Interviewer: Which surface does the nanobody cover on this peptidylprolyl isomerase from Diacronema lutheri?

Designer: A patch of aromatic and aliphatic side chains, bordered by loops rich in glycine or acidic residues. Every structure and every gain or loss here is a computational estimate, not a measurement.

Interviewer: The target is: MGEDTAAAAPAAEPPGGGVTHEIVRPGNGVTRPRVGSLVTVHYVGTLRSSGKTFDTSRTAGKKPISFRIGEDQVIRGCEIGVLRMSLGERALLTIPSRLGYGDAGGGGGIVPPNADLVFDVELLEIEGRSVAAIGRYEAEVRKWATTKLDAFDADDKFRAKRLREHGTRDGYAAFLDAKVREKLSAVPMHKVGGA

The starting nanobody, numbered sequentially, is: QVQLVESGGGLVQPGGSLRLSCVASGFTFSTYGMNWFRQAPGKEREFVAGVLLGFGSTYYADSVKGRFTVSRDDAKNTVYLQMNSLKPEDTGVYYCKREKYGDPPALWGQGTQVTVSS

Predicted structure:
Amino acid sequence: MGEDTAAAAPAAEPPGGGVTHEIVRPGNGVTRPRVGSLVTVHYVGTLRSSGKTFDTSRTAGKKPISFRIGEDQVIRGCEIGVLRMSLGERALLTIPSRLGYGDAGGGGGIVPPNADLVFDVELLEIEGRSVAAIGRYEAEVRKWATTKLDAFDADDKFRAKRLREHGTRDGYAAFLDAKVREKLSAVPMHKVGGA
Amino acid sequence: QVQLVESGGGLVQPGGSLRLSCVASGFTFSTYGMNWFRQAPGKEREFVAGVLLGFGSTYYADSVKGRFTVSRDDAKNTVYLQMNSLKPEDTGVYYCKREKYGDPPALWGQGTQVTVSS
């Protein structure tokens, strides 16, 4: 099931939006960017036909790059691919030329006309939250959920209330898991432009 | 006014250096790649150097590789071409051009003359 969908008017995109996605290392599975998100990535862009690298952030002296999804700051294939990634994920994105540099190519011929591309992308941050920062927050959120479930097992009045609200211990545990996922998927808007 | 304005050209002896600037106005500079072209008398414009959109990689024509360096400063809406070890063959009018996916109409600067002569 798709997450939040744009307005009902747009035609449905094909699965994957025309970009083939191969996970190299899974992300956390819950924290995902959206259109408008500021993301920070490492990447290696290669020509599919030859394997030749035409662009990368991973050479000595270079740093990860940041861009805002939906603002034409990178090729459309990269926007499509990154929207499907979760924080910490590394993926190979195979991008057809129409979602890359098209018939014109780019960079004075460094990317030839009609070139299909492969991007090895690592999603490092979403809205300023790194894997490390999310990891610490995740630990706190999961401890909160464990504390609630421990209280359920230990406190008769607390348990009775939660059984009335959720039916079973498993129902309460599922509710707590959903709250954990909700807390971890949130992108804190109050951190735009700051720490 | 959407425009690109080159400057920094001039007369220089072989082996000399020049630094060209191209100042952009009227559009969101950071969302475009930027390329330098040159045109010698009686010849067509040819690619010299550029900065690829999005990721910032630079690329160069073989004839200038190792001698020219392109860079950009998004805060100043400016792309630069540092030209070292200049040769008479580098003589021409140098133009900057913006580049974007989806191929919007071309936008060229007016050009700046570079003359390399003894």

The first trial combines Thr31Ser in CDR1 and Leu53Lys in CDR2. Thr31 grazes target Glu71 and Asp72, and Leu53 grazes target Asp72 and Tyr101. What is the predicted effect?

Designer: Predicted binding improves greatly, making this the current lead. Ser31 rests against Asp72. Lys53 forms a salt bridge with Asp72, hydrogen-bonds to its backbone and lies against target Ile75, while its own backbone bonds to target Tyr101. Charge pairing plausibly helps, though neither mutation is isolated.

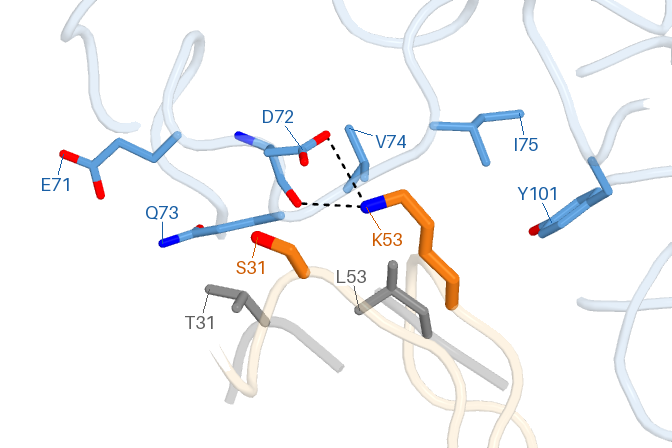
Thr31Ser and Leu53Lys near target Asp72, Ile75 and Tyr101, with old side chains gray, new ones orange and target residues blue. Dashes in these pictures mark polar contacts in a single prediction; only those that persist from model to model count as bonds in the text.

Interviewer: Now Glu99Asp and Ala106Pro in CDR3. Glu99 touches target Gly106 and hydrogen-bonds to the Gly107 backbone, while Ala106 has no steady contact. Stronger, weaker or unchanged?

Designer: Weaker, as predicted, so both are dropped. Asp99 keeps those interactions, and Pro106 makes none. Binder Ser57 loses its packing against target Asp55, but the contacts offer no clear explanation.

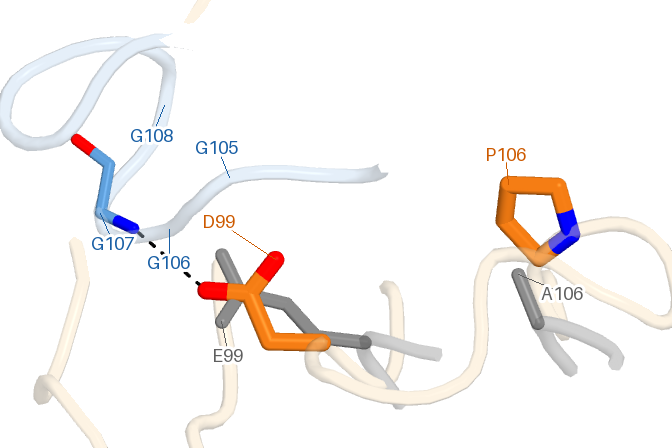
Glu99Asp and Ala106Pro, with target Gly105 to Gly108.

Interviewer: Is Glu99Ser, at that same glycine-loop contact, a stronger binder?

Designer: No, it is predicted to be far weaker, with no reliable bound arrangement. Serine may be too short, or lack the charge, to engage the loop's backbone.

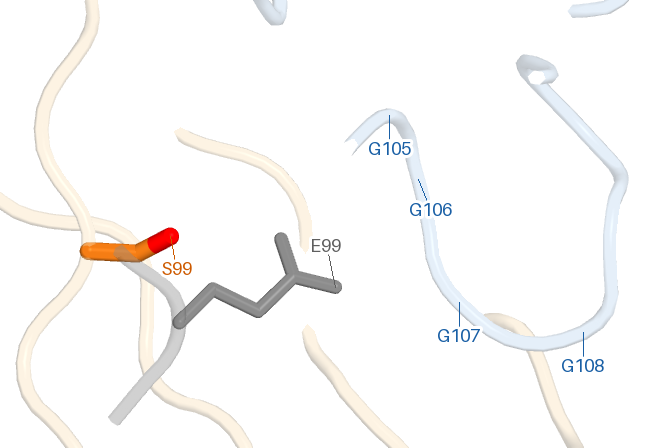
Glu99Ser beside target Gly105 to Gly108.

Interviewer: How would you characterise Glu99Asp with Phe29Val? Phe29, in CDR1, has no lasting target contact.

Designer: Favourable: predicted binding improves, and both join the current lead. Val29 stays off the target, and Asp99 only brushes target Gly106 and Gly107, so contacts don't explain the gain. Asp99 has now appeared in both a losing and a winning pair, leaving its own contribution uncertain.

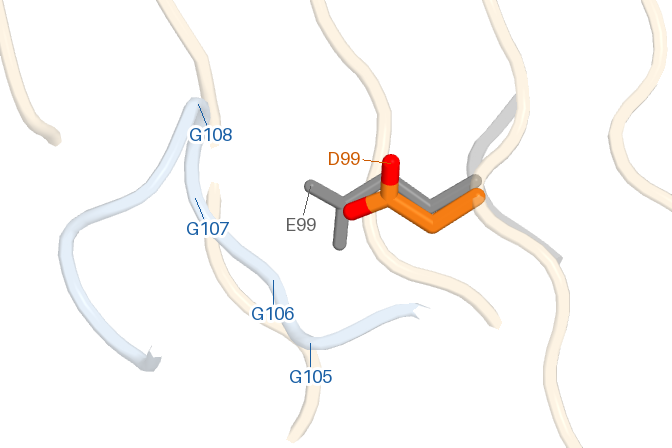
Glu99Asp next to target Gly105 to Gly108.

Interviewer: Take Ser30Ala and Gly54Arg. Ser30 skims target Asp72 and Gln73, and Gly54 skims target Gln73 and Val74. Where does this pair fall?

Designer: Far weaker in the predictions. Ala30 still skims Gln73, while Arg54 lies against Gln73 and Val74 and hydrogen-bonds to the target's Ser66 backbone. Despite those additions, replacing glycine may strain CDR2, although Ala30 could also be responsible.

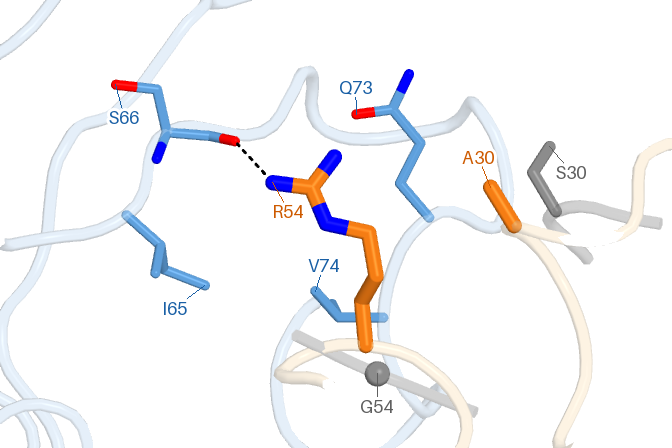
Ser30Ala and Gly54Arg, with target Ser66, Gln73 and Val74.

Interviewer: Lys53 engages target Asp72, Ile75 and Tyr101, with Gly54 lightly touching alongside. Do Lys53Asp and Gly54Ala make a stronger binder?

Designer: No, expected binding is far weaker, and no dependable complex emerges. Aspartate would put a negative charge near target Asp72, and alanine may restrict the backbone. Either could matter.

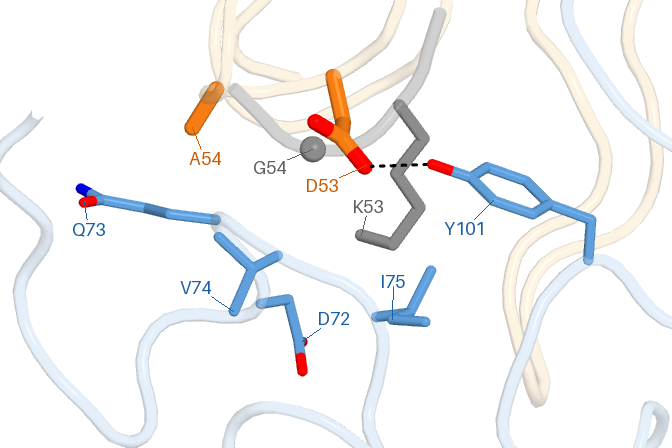
Lys53Asp and Gly54Ala near target Asp72, Gln73 and Val74.

Interviewer: Tyr59, in CDR2, hydrogen-bonds to the backbone of target Phe54 and leans on target Ile110. What does Tyr59Leu do?

Designer: Modelled binding suffers. Leu59 keeps the Ile110 contact but has no hydroxyl for the hydrogen bond. That probably costs more than the small packing gains elsewhere return.

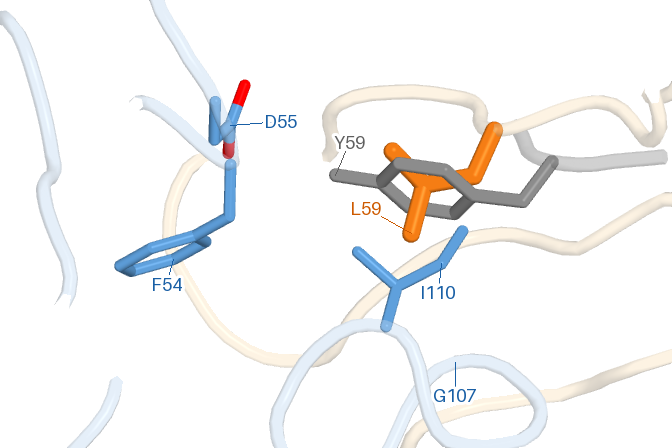
Tyr59Leu with target Phe54 and Ile110.

Interviewer: Next are Ser57Tyr and Tyr59Trp. Ser57 hydrogen-bonds to target Asp55, and Tyr59 has the contacts just described. Stronger, weaker or no change?

Designer: A weaker binder is predicted. Tyr57 presses on target Phe54 and Asp55, and Trp59 on Ile110, but both hydrogen bonds disappear. Larger rings seem a poor exchange for well-placed hydroxyls.

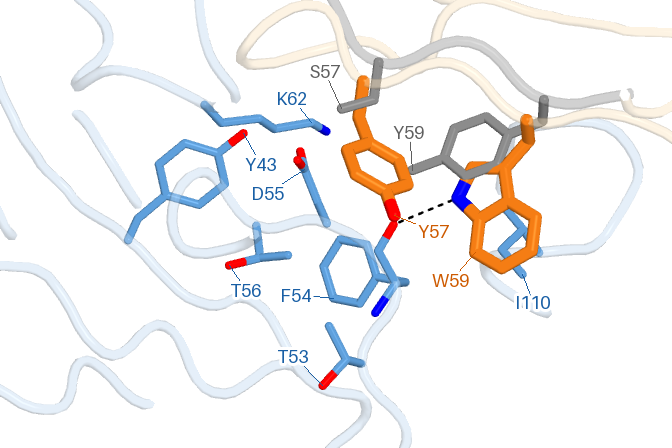
Ser57Tyr and Tyr59Trp by target Phe54, Asp55 and Ile110.

Interviewer: Lys53Leu restores the original residue where lysine meets target Asp72, Ile75 and Tyr101. Is it stronger?

Designer: No, it is computed to be weaker. Leucine retains the Ile75 packing and the backbone bond to target Tyr101, but cannot hydrogen-bond to Asp72. This lone mutation suggests that lysine's charged tip matters.

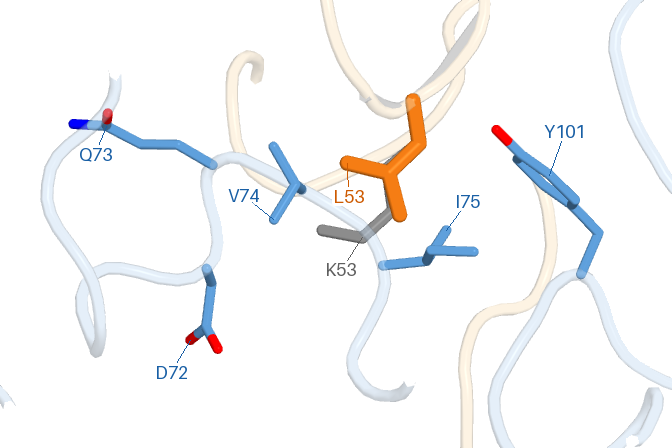
Lys53Leu beside target Asp72, Ile75 and Tyr101.

Interviewer: Asn35, in CDR1, only just reaches target Gly107 and Gly108. What is the effect of Asn35Ile?

Designer: Very unfavourable for predicted binding, with no trustworthy placement of the nanobody. Such light contacts hardly explain that. A branched, nonpolar side chain might crowd the glycine loop or disturb the nanobody itself.

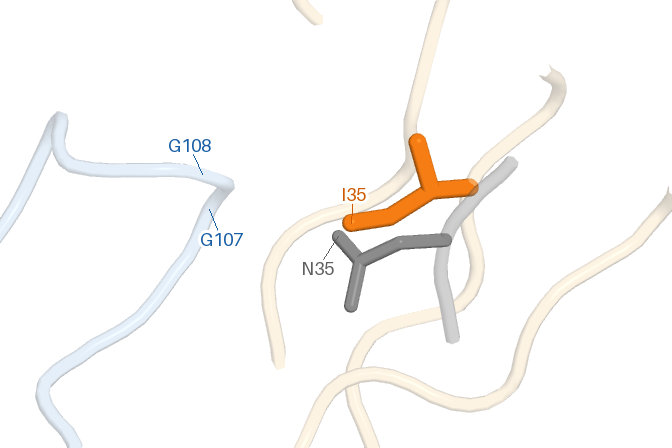
Asn35Ile near target Gly107 and Gly108.

Interviewer: Consider Phe55His with Tyr59Phe. Phe55, in CDR2, nestles among target Tyr43, Ile65, Phe67, Val74 and Phe119, while Tyr59 bonds to target Phe54 and touches Ile110. How do you classify it?

Designer: As a far weaker predicted binder. His55 keeps only Ile65 from that cluster, adding a backbone bond with target Gln73. Phe59 touches Phe54 and Ile110 without the hydrogen bond, and binder Lys53 loses its bonds to the Asp72 backbone and target Tyr101. Polar histidine probably suits this greasy pocket poorly, though the missing hydroxyl may contribute.

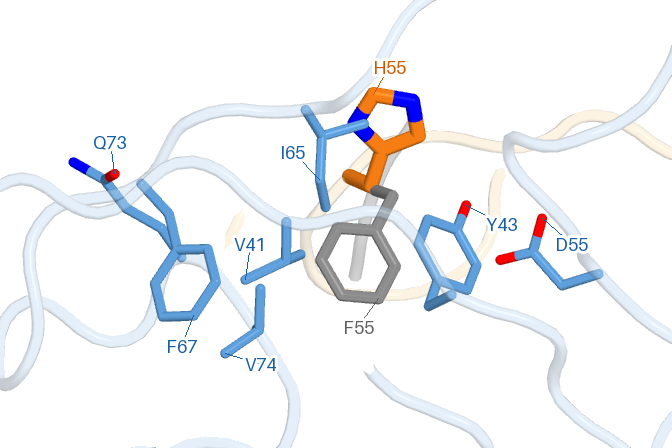
Phe55His with target Tyr43, Ile65, Phe67 and Val74.

Interviewer: Ser31 rests on target Asp72, and Gly54 grazes target Gln73 and Val74. Is Ser31Thr with Gly54Lys stronger?

Designer: No, far weaker by prediction, without a credible bound structure. Every replacement of Gly54 so far has fared badly, hinting that a side chain is unwelcome there, but each came with another mutation.

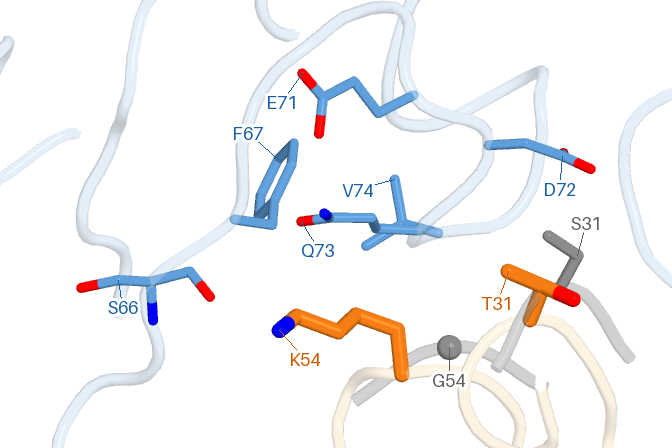
Ser31Thr and Gly54Lys near target Asp72, Gln73 and Val74.

Interviewer: What about Lys53Thr alone, at the position touching target Asp72, Ile75 and Tyr101?

Designer: Predicted binding suffers badly, and the complex cannot be placed with confidence. Since leucine costs less, I infer that this position benefits from a long hydrocarbon stretch against Ile75 as well as a positive tip. Threonine offers neither.

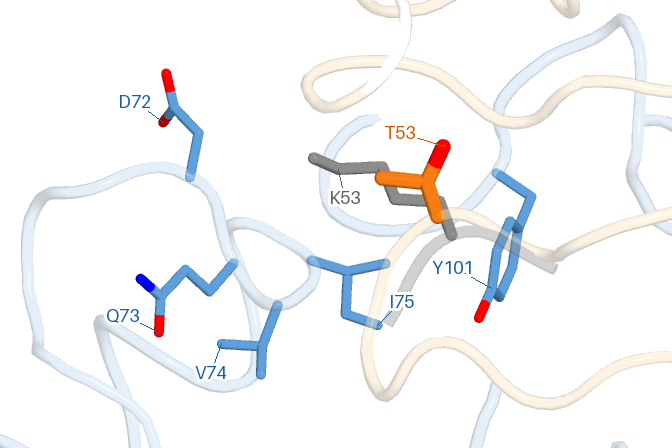
Lys53Thr with target Asp72, Ile75 and Tyr101.

Interviewer: Pro104, in the binder's CDR3, makes no consistent target contact. Which bin does Pro104Ala go in?

Designer: Stronger predicted binder, so it becomes the current lead. Ala104 also stays clear of the target, yet binder Lys53 now touches target Gln73, and binder Gly54 hydrogen-bonds to Gln73 through its backbone. Removing proline may let the loops settle differently, an indirect effect at best.

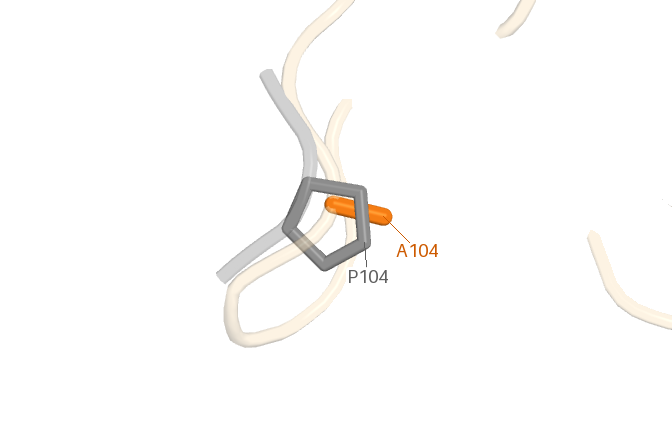
Pro104Ala, with no target residue close enough to be drawn.

Interviewer: Binder Ser57 hydrogen-bonds to target Asp55. Binder Tyr101, in CDR3, lies on target Ile75 and bonds to the Arg76 backbone. Do Ser57Arg and Tyr101Val strengthen binding?

Designer: No, it is predicted to weaken greatly. Arg57 touches target Asp55 and Ile110 and bonds to the target's Phe54 backbone, but Val101 makes no steady contact. Binder Ser31 and Lys53 also lose their interactions with Asp72. Valine may be too small to support that side, though Arg57 could share the blame.

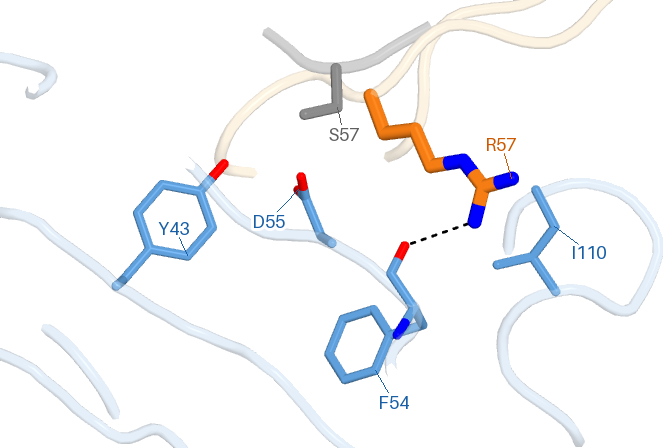
Ser57Arg beside target Phe54, Asp55 and Ile110.

Interviewer: Which design comes out best overall?

Designer: The one carrying Phe29Val, Thr31Ser, Leu53Lys, Glu99Asp and Pro104Ala. It is predicted to bind far better than the start, with a confidently modelled interface.

Its sequence is: QVQLVESGGGLVQPGGSLRLSCVASGFTVSSYGMNWFRQAPGKEREFVAGVLKGFGSTYYADSVKGRFTVSRDDAKNTVYLQMNSLKPEDTGVYYCKRDKYGDAPALWGQGTQVTVSS

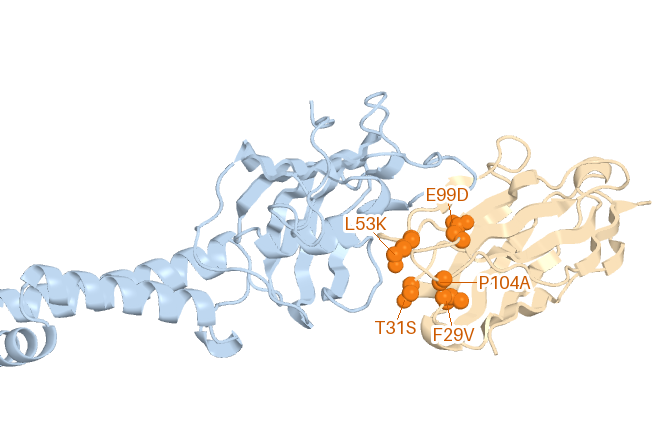
The whole final complex, with the target pale blue, the binder pale orange and side chains that differ from the start as orange spheres.

Interviewer: So what does this target want from a binder?

Designer: The predictions favor an interface centred on CDR2. Binder Phe55 supplies a nonpolar ring for the pocket, with Leu52 packing nearby. Position 53 prefers a long, positive side chain spanning target Ile75 and Asp72. Glycine looks safest at 54, and the hydroxyls of Ser57 and Tyr59 appear worth keeping for target Asp55 and the Phe54 backbone. In CDR3, the predictions favor tyrosine at 101, an acid at 99 and alanine over proline at 104.

They argue against short side chains at binder position 53, serine at 99 and isoleucine at 35. Less certainly, they warn against histidine at 55, and against bulk that adds contacts while sacrificing existing hydrogen bonds.